# Designing a minibinder against a TonB C-terminal domain-containing protein

The target is a TonB C-terminal domain-containing protein from Sphaerotilaceae.

Target sequence: MFERNKGAIYALYNRALREDPSLQGKVVLELKIAPAGDVVGVRIVSSELHASELEGKLLARVRQFDFGAKDVEQMVVSWPVDFLPS

Starting binder: SPYEEIEKRSEEIVEKLLERLKKNGGILDLNDIKEIMKEVFPDISDEEAERYARIVQEGPALVILAAMRVGAGTLHIEELPDGSKLFRFEPKQ

Co-folded model of the target and the binder:
Amino acid sequence: MFERNKGAIYALYNRALREDPSLQGKVVLELKIAPAGDVVGVRIVSSELHASELEGKLLARVRQFDFGAKDVEQMVVSWPVDFLPS
Amino acid sequence: SPYEEIEKRSEEIVEKLLERLKKNGGILDLNDIKEIMKEVFPDISDEEAERYARIVQEGPALVILAAMRVGAGTLHIEELPDGSKLFRFEPKQ
Repeated sequence: MFERNKGAIYALYNRALREDPSLQGKVVLELKIAPAGDVVGVRIVSSELHASELEGKLLARVRQFDFGAKDVEQMVVSWPVDFLPS
Repeated sequence: SPYEEIEKRSEEIVEKLLERLKKNGGILDLNDIKEIMKEVFPDISDEEAERYARIVQEGPALVILAAMRVGAGTLHIEELPDGSKLFRFEPKQ
């Protein structure tokens, strides 16, 4: 679960890297996670990527995350992600 | 693999993260997670405990789940100067 979610984001980044090898930087995401563990909101708080197409794909993919929670409270998460070329 | 070992014990890890969040007033750092790894995996080396802790820190789903069990609020994940992460839970009133 947790490794799969991060891997999906990095797969999007690696694909975008093929078209623009200069892409890199930090992105801070804000996630709203419902009590059932699904993501009900995501936004970019800040981004160094300057790549609106990749940023849109990231938001759409993170919106599909599911943390599989039960009997928990809604959570807002501030998540810094650092994109660096391998 | 460390990922498989962590996944197998994930519920125990979440419970220990939850307890540590409460004890620390909503704060977790890498050393906190490393101590938990040593508790869950008593036979691993100190170096492996740190490796396990970094996996939990960087794919932060287990910390997120633990925070959600504490209560409603915001989990701030902040990068420290040494590259590790600080988790700070801010409860909703």

All structures here are computed, and every effect on binding is a prediction drawn from the modelled interface, not a measurement.

## Helix 4 and its surroundings

Step 1 makes the binder mutations L65N and F89Y. L65, in helix 4, packs against target F67 and A69, while F89, in strand 2, rests on target M75. Under this pair, predicted binding is essentially unaffected, so the starting design remains the template, the best design so far. N65 trades its packing for a hydrogen bond to the backbone of target F67, which may offset the loss, and Y89 still meets target M75.

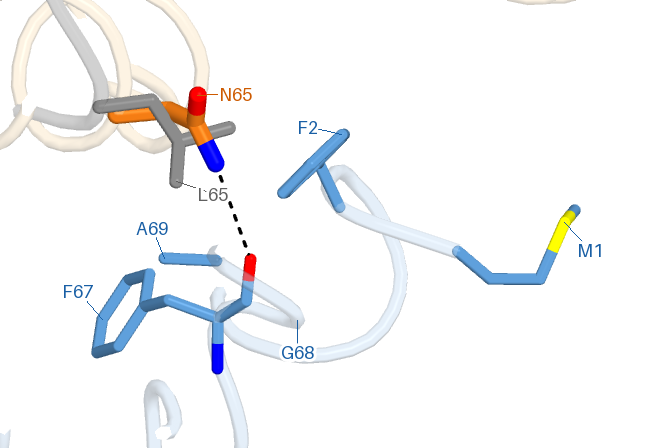
L65N near target F2, F67 and A69, with the old side chain gray, the new one orange and target residues blue. The close-ups each come from a single predicted structure, whose polar contacts are dashed; the text follows the consensus of the predictions, so the two can differ.

Step 2 combines V56I, G59N, A61D and A67S. V56, in helix 3, has no steady target contact, and loop residue G59 only grazes target F2. In helix 4, A61 packs against target F2 and F67, and A67 against target M75. Introduced into the template, these mutations produce a large predicted gain in binding, and all four are carried forward.

N59 now packs on target F2 and E3, and D61 adds a hydrogen bond to target N5 while keeping its packing. S67 still touches target M75, and I56 makes no steady contact. Binder E7 also gains a hydrogen bond to the backbone of target F2, and binder E58 a salt bridge and backbone hydrogen bond with target K6. This polar network around the target's N-terminus plausibly explains the gain, although no single mutation can be credited.

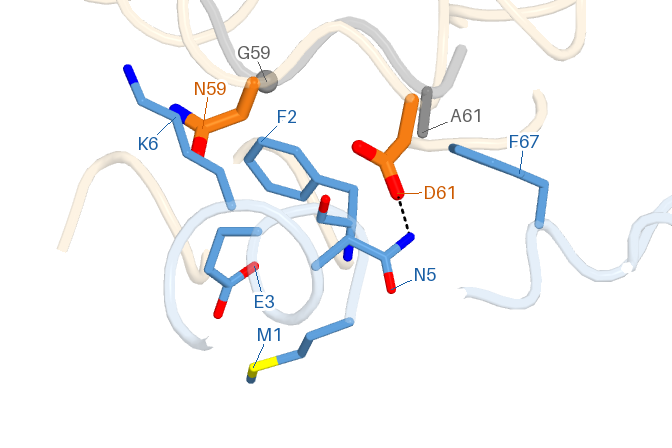
A61D and G59N with target F2, E3, N5, K6 and F67.

Step 3 tests G25N, in a loop, and L30F, in helix 2. Neither original residue steadily touches the target. Against the template, this variant loses on predicted affinity and is set aside. The new residues also stay clear, and binder G73 even gains a backbone hydrogen bond to target Q74, so the contacts do not explain the loss.

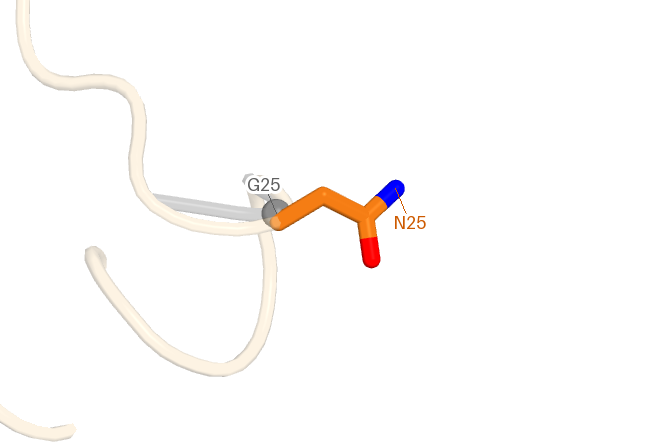
G25N, with no target residue near enough to be drawn.

Step 4 makes E7D, E58K, D61Q and K85E. E7, in helix 1, touches target M1 and bonds to the target F2 backbone. E58 pairs with target K6, D61 bonds to target N5, and K85 brushes target P80. Under these mutations, predicted binding is far worse, and no reliable pose emerges. Shortening E7, reversing the charge of E58 and lengthening D61 could each disturb the polar network.

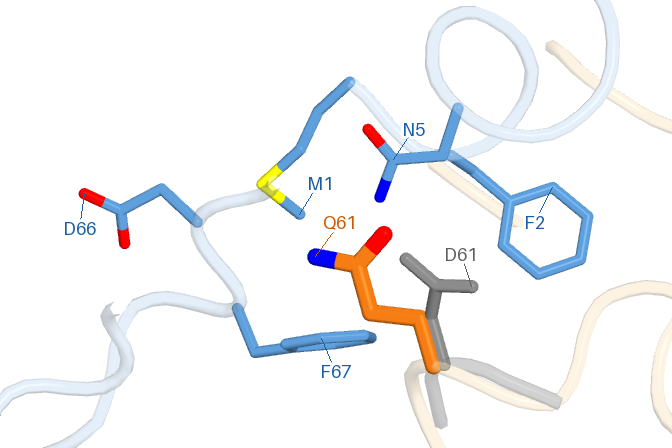
D61Q beside target F2, N5 and F67.

Step 5 combines E7I, S67Q, M68L and I77T. Besides altering E7, it changes S67, against target M75, and M68, nestled among target I33, A69, V72 and M75. I77, in strand 1, packs on target V77, W79 and P80. In the template, this set produces a large predicted loss in binding, leaving the binder's placement uncertain. Branched leucine may fit the hollow less well than flexible methionine, and threonine offers less nonpolar surface than isoleucine, but their effects cannot be separated.

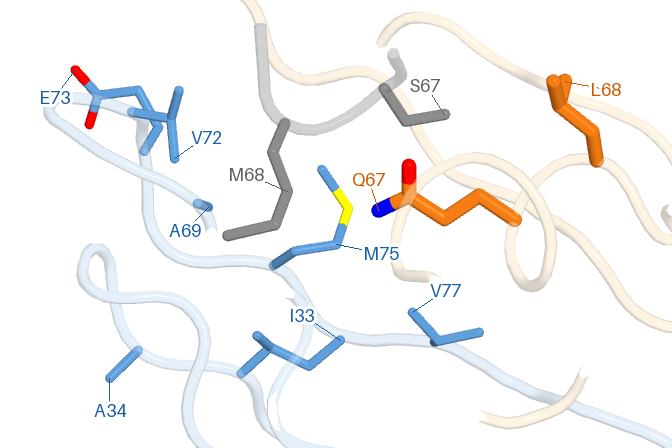
M68L and S67Q, laid onto the template's pose, near target I33, A69, V72 and M75.

## Helix 1 and the polar rim

Step 6 tests I6P, E58K, R69Y and E79R. I6 packs on target F2, and R69 grazes target V72, while E58 and E79 form salt bridges with target K6 and K26, respectively. Against the template, the variant loses on predicted affinity.

R79 finds a new partner in target D82 but lies near the like charge of target K26. K58 shifts to target Y10, and Y69 packs on target V72. P6 loses its contact, and binder Y3 leaves target F2 and E3 for K6, which binder E7 now pairs with. Proline probably distorts helix 1, and the new contacts apparently fail to compensate.

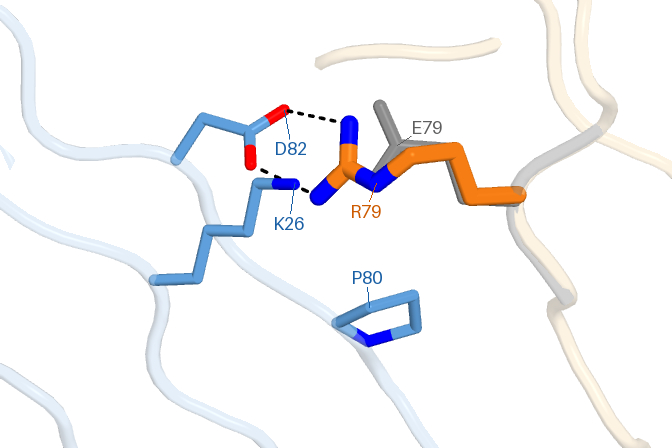
E79R with target K26, P80 and D82.

Step 7 pairs E7D with D61L. E7 contacts target M1 and F2, while D61 lies against target F2 and F67 and bonds to target N5. Under this pair, predicted binding is far worse, with no dependable pose. Leucine cannot make that side-chain hydrogen bond, and aspartate may be too short at position 7. Because E7D also appears in step 4, neither loss can be pinned on position 61.

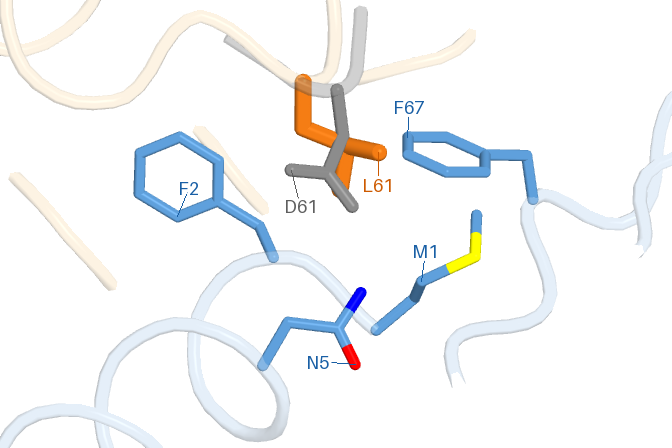
D61L among target M1, F2, N5 and F67.

## The strand pairing and neighboring helices

Step 8 makes V14I and F89Y. V14, in helix 1, has no steady target contact, and F89 packs on target M75. Introduced into the template, the pair produces a predicted gain in binding, and both mutations are carried forward.

I14 stays off the target, and Y89 keeps the same partner. Nearby, binder G73 gains a backbone hydrogen bond to target Q74 and binder L75 adds packing on target M75, while binder M68 loses target A69. A subtle resettling of the strands may be responsible. F89Y brought no net gain alongside L65N in step 1, so its own contribution is unclear.

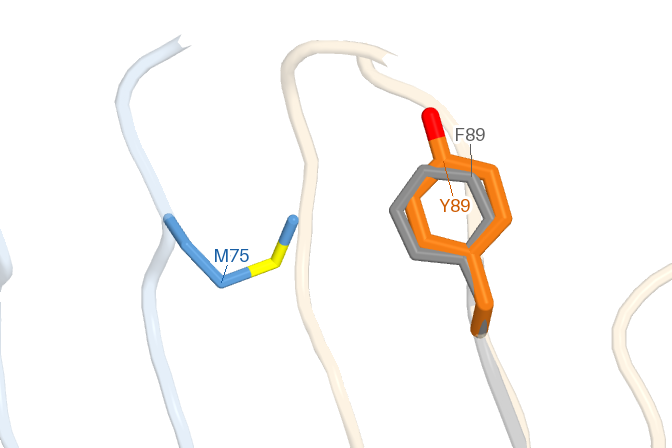
F89Y next to target M75.

Step 9 tests R69V and L75W. R69 only skims target V72. L75, in strand 1, packs on target M75 and V77 and pairs through its backbone with target V76 and S78. Against the template, the variant loses heavily on predicted affinity and cannot be placed with confidence. Tryptophan may fit the paired strands poorly, and valine is less favorable than arginine within a helix.

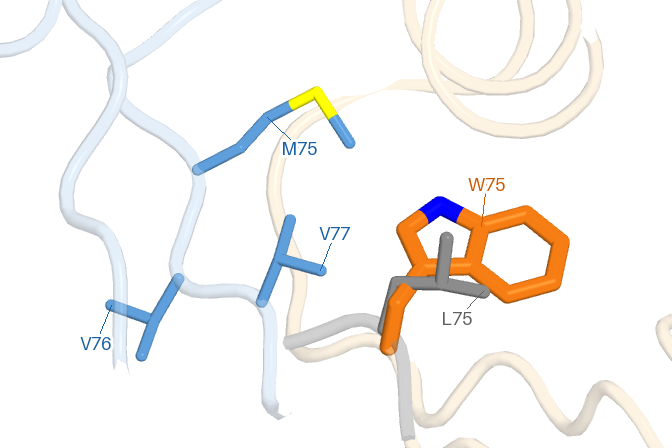
L75W beside target M75, V76 and V77.

Step 10 combines I6M and S67M, at positions that touch target F2 and M75, respectively. Under these mutations, predicted binding is far worse. Both methionines keep those partners, and binder M68 regains target A69, but binder L75 loses target M75. The longer side chain at 67 may crowd that spot, although such modest contact changes hardly explain the size of the loss.

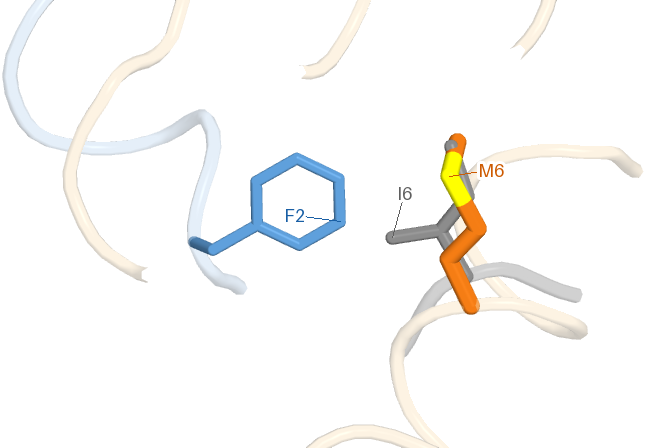
I6M next to target F2.

Step 11 makes Y3E, N59R, P60K and L75E. Y3 and N59 both pack on target F2 and E3, P60 rests against target W79, and L75 covers target M75 and V77. In the template, these mutations produce a large predicted loss in binding, and no trustworthy pose remains. Each puts a charge at a packing site, where shedding water is likely to be costly.

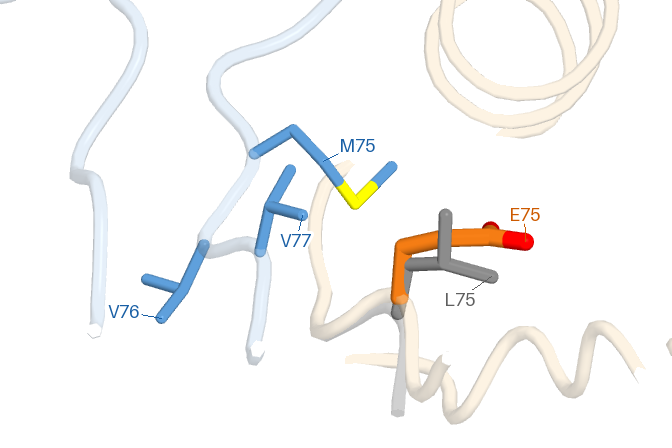
L75E alongside target M75, V76 and V77.

Step 12 tests E58Q, A72V, L75Q and Y89L. E58 pairs with target K6, loop residue A72 touches target E73, and L75 and Y89 both meet target M75. Against the template, this variant loses badly on predicted affinity, and its pose is unresolved. Neutral Q58 cannot form a salt bridge. Bulky, charged and now polar replacements of L75 have all accompanied large losses, suggesting that leucine suits the site, though none is tested alone.

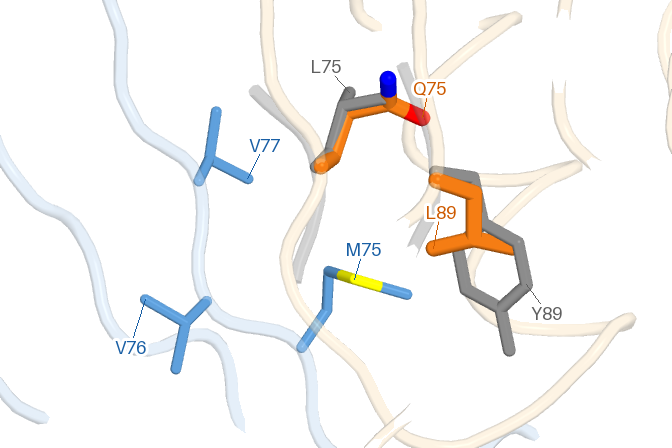
L75Q and Y89L with target M75, V76 and V77.

## The central packing and its edges

Step 13 combines I6V, I64A, R69E and K85R. I6 touches target F2, I64 packs between target F67 and V77, R69 brushes target V72, and K85 forms a salt bridge with target D82 in this template. Under these mutations, predicted binding is far worse, with no convincing pose. A cavity left by I64A is a plausible cause, though the other changes may contribute.

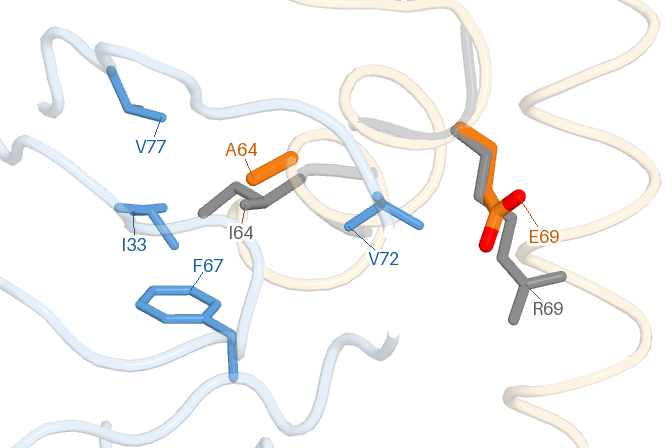
I64A and R69E near target I33, F67, V72 and V77.

Step 14 pairs L62V with E79L. L62, in helix 4, packs on target F2, and E79, in strand 1, pairs with target K26 while lying near the like charge of target D82. Introduced into the template, these mutations produce a large predicted loss in binding. V62 still touches target F2, but L79 merely packs against target K26. Binder N59 picks up target K6, while binder E7 loses its hold on target M1 and F2. Forfeiting both the salt bridge and that hold probably outweighs any relief from repulsion.

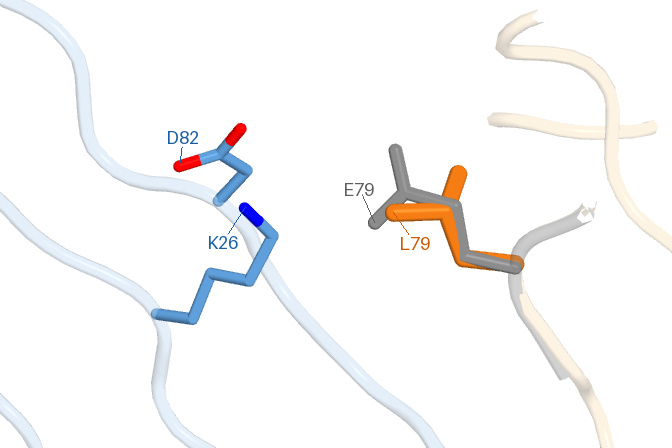
E79L with target K26 and D82.

Step 15 tests Y3F, D61M, I77V and Y89T. Y3 packs on target F2 and E3, D61 bonds to target N5, I77 spans target V77, W79 and P80, and Y89 meets target M75. Against the template, the variant loses heavily on predicted affinity.

F3 keeps its partners, and M61 packs on target N5, F65, F67 and W79, but without the hydrogen bond. Binder V77 retains only target P80, T89 loses steady contact, and binder E7 disengages. The broader reach of M61 does not appear to repay the lost hydrogen bonds and thinner strand packing.

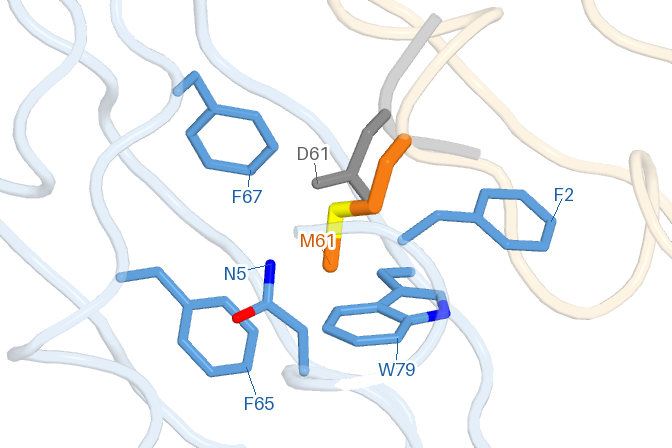
D61M among target F2, N5, F65, F67 and W79.

Step 16 makes R69Q and Y89H. R69 lightly touches target V72, and Y89 lies against target M75. Under this pair, predicted binding is about the same, so the template stays. Q69 remains peripheral and H89 keeps a ring against target M75, which may explain the tolerance. Binder M68 regains target A69, while binder G73 loses its bond to target Q74.

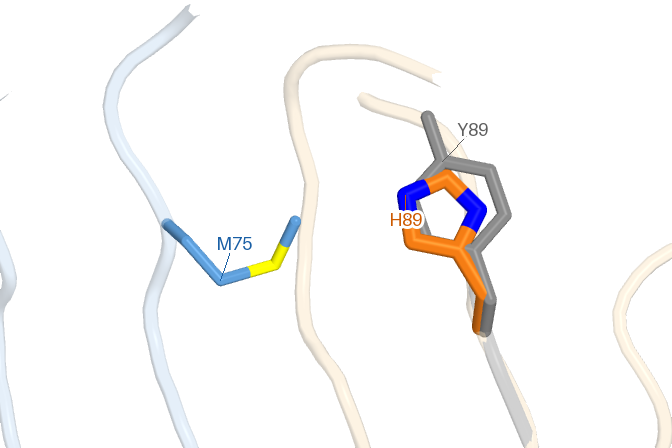
Y89H next to target M75.

## What the target asks of a binder

The best design is the template from step 8. It carries V14I, V56I, G59N, A61D, A67S and F89Y, has a confidently modelled interface, and is predicted to bind far better than the starting design.

Final binder: SPYEEIEKRSEEIIEKLLERLKKNGGILDLNDIKEIMKEVFPDISDEEAERYARIIQENPDLVILASMRVGAGTLHIEELPDGSKLFRYEPKQ

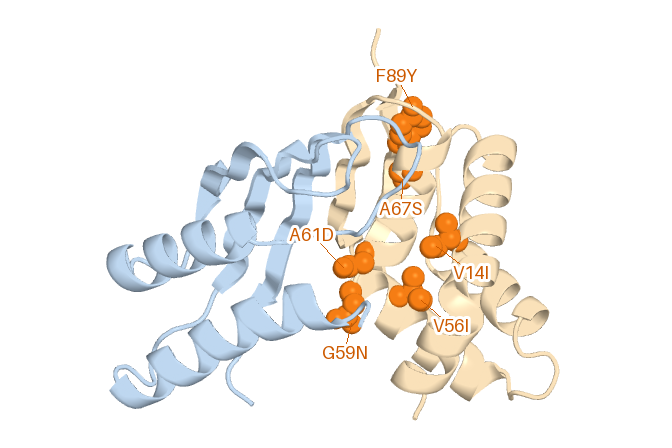
The final complex, with the target pale blue, the binder pale orange and side chains that differ from the start as orange spheres.

Because mutations come in groups, preferences at individual positions are inferences. The predictions favor a binder strand paired with the target backbone from Q74 to S78, with L75 and I77 covering target M75, V77, W79 and P80. Beside it, they favor hydrophobic I64 and M68 against target I33, F67, V72 and V77, a small residue at binder position 67, and a ring at 89. Binder position 69 appears to accept glutamine, and 65 asparagine.

At the target's N-terminus, the predictions favor surrounding F2 with binder Y3, I6, N59 and L62. They also favor polar partners of suitable length and charge: binder E7 for the target F2 backbone, D61 for target N5, E58 for target K6 and, along the strand, E79 for target K26.

The changes to avoid, on these predictions, are charges at packing sites, smaller side chains in the hydrophobic center, extra bulk at binder positions 67 and 75, proline within helix 1, and nonpolar replacements for the acidic residues that anchor the rim.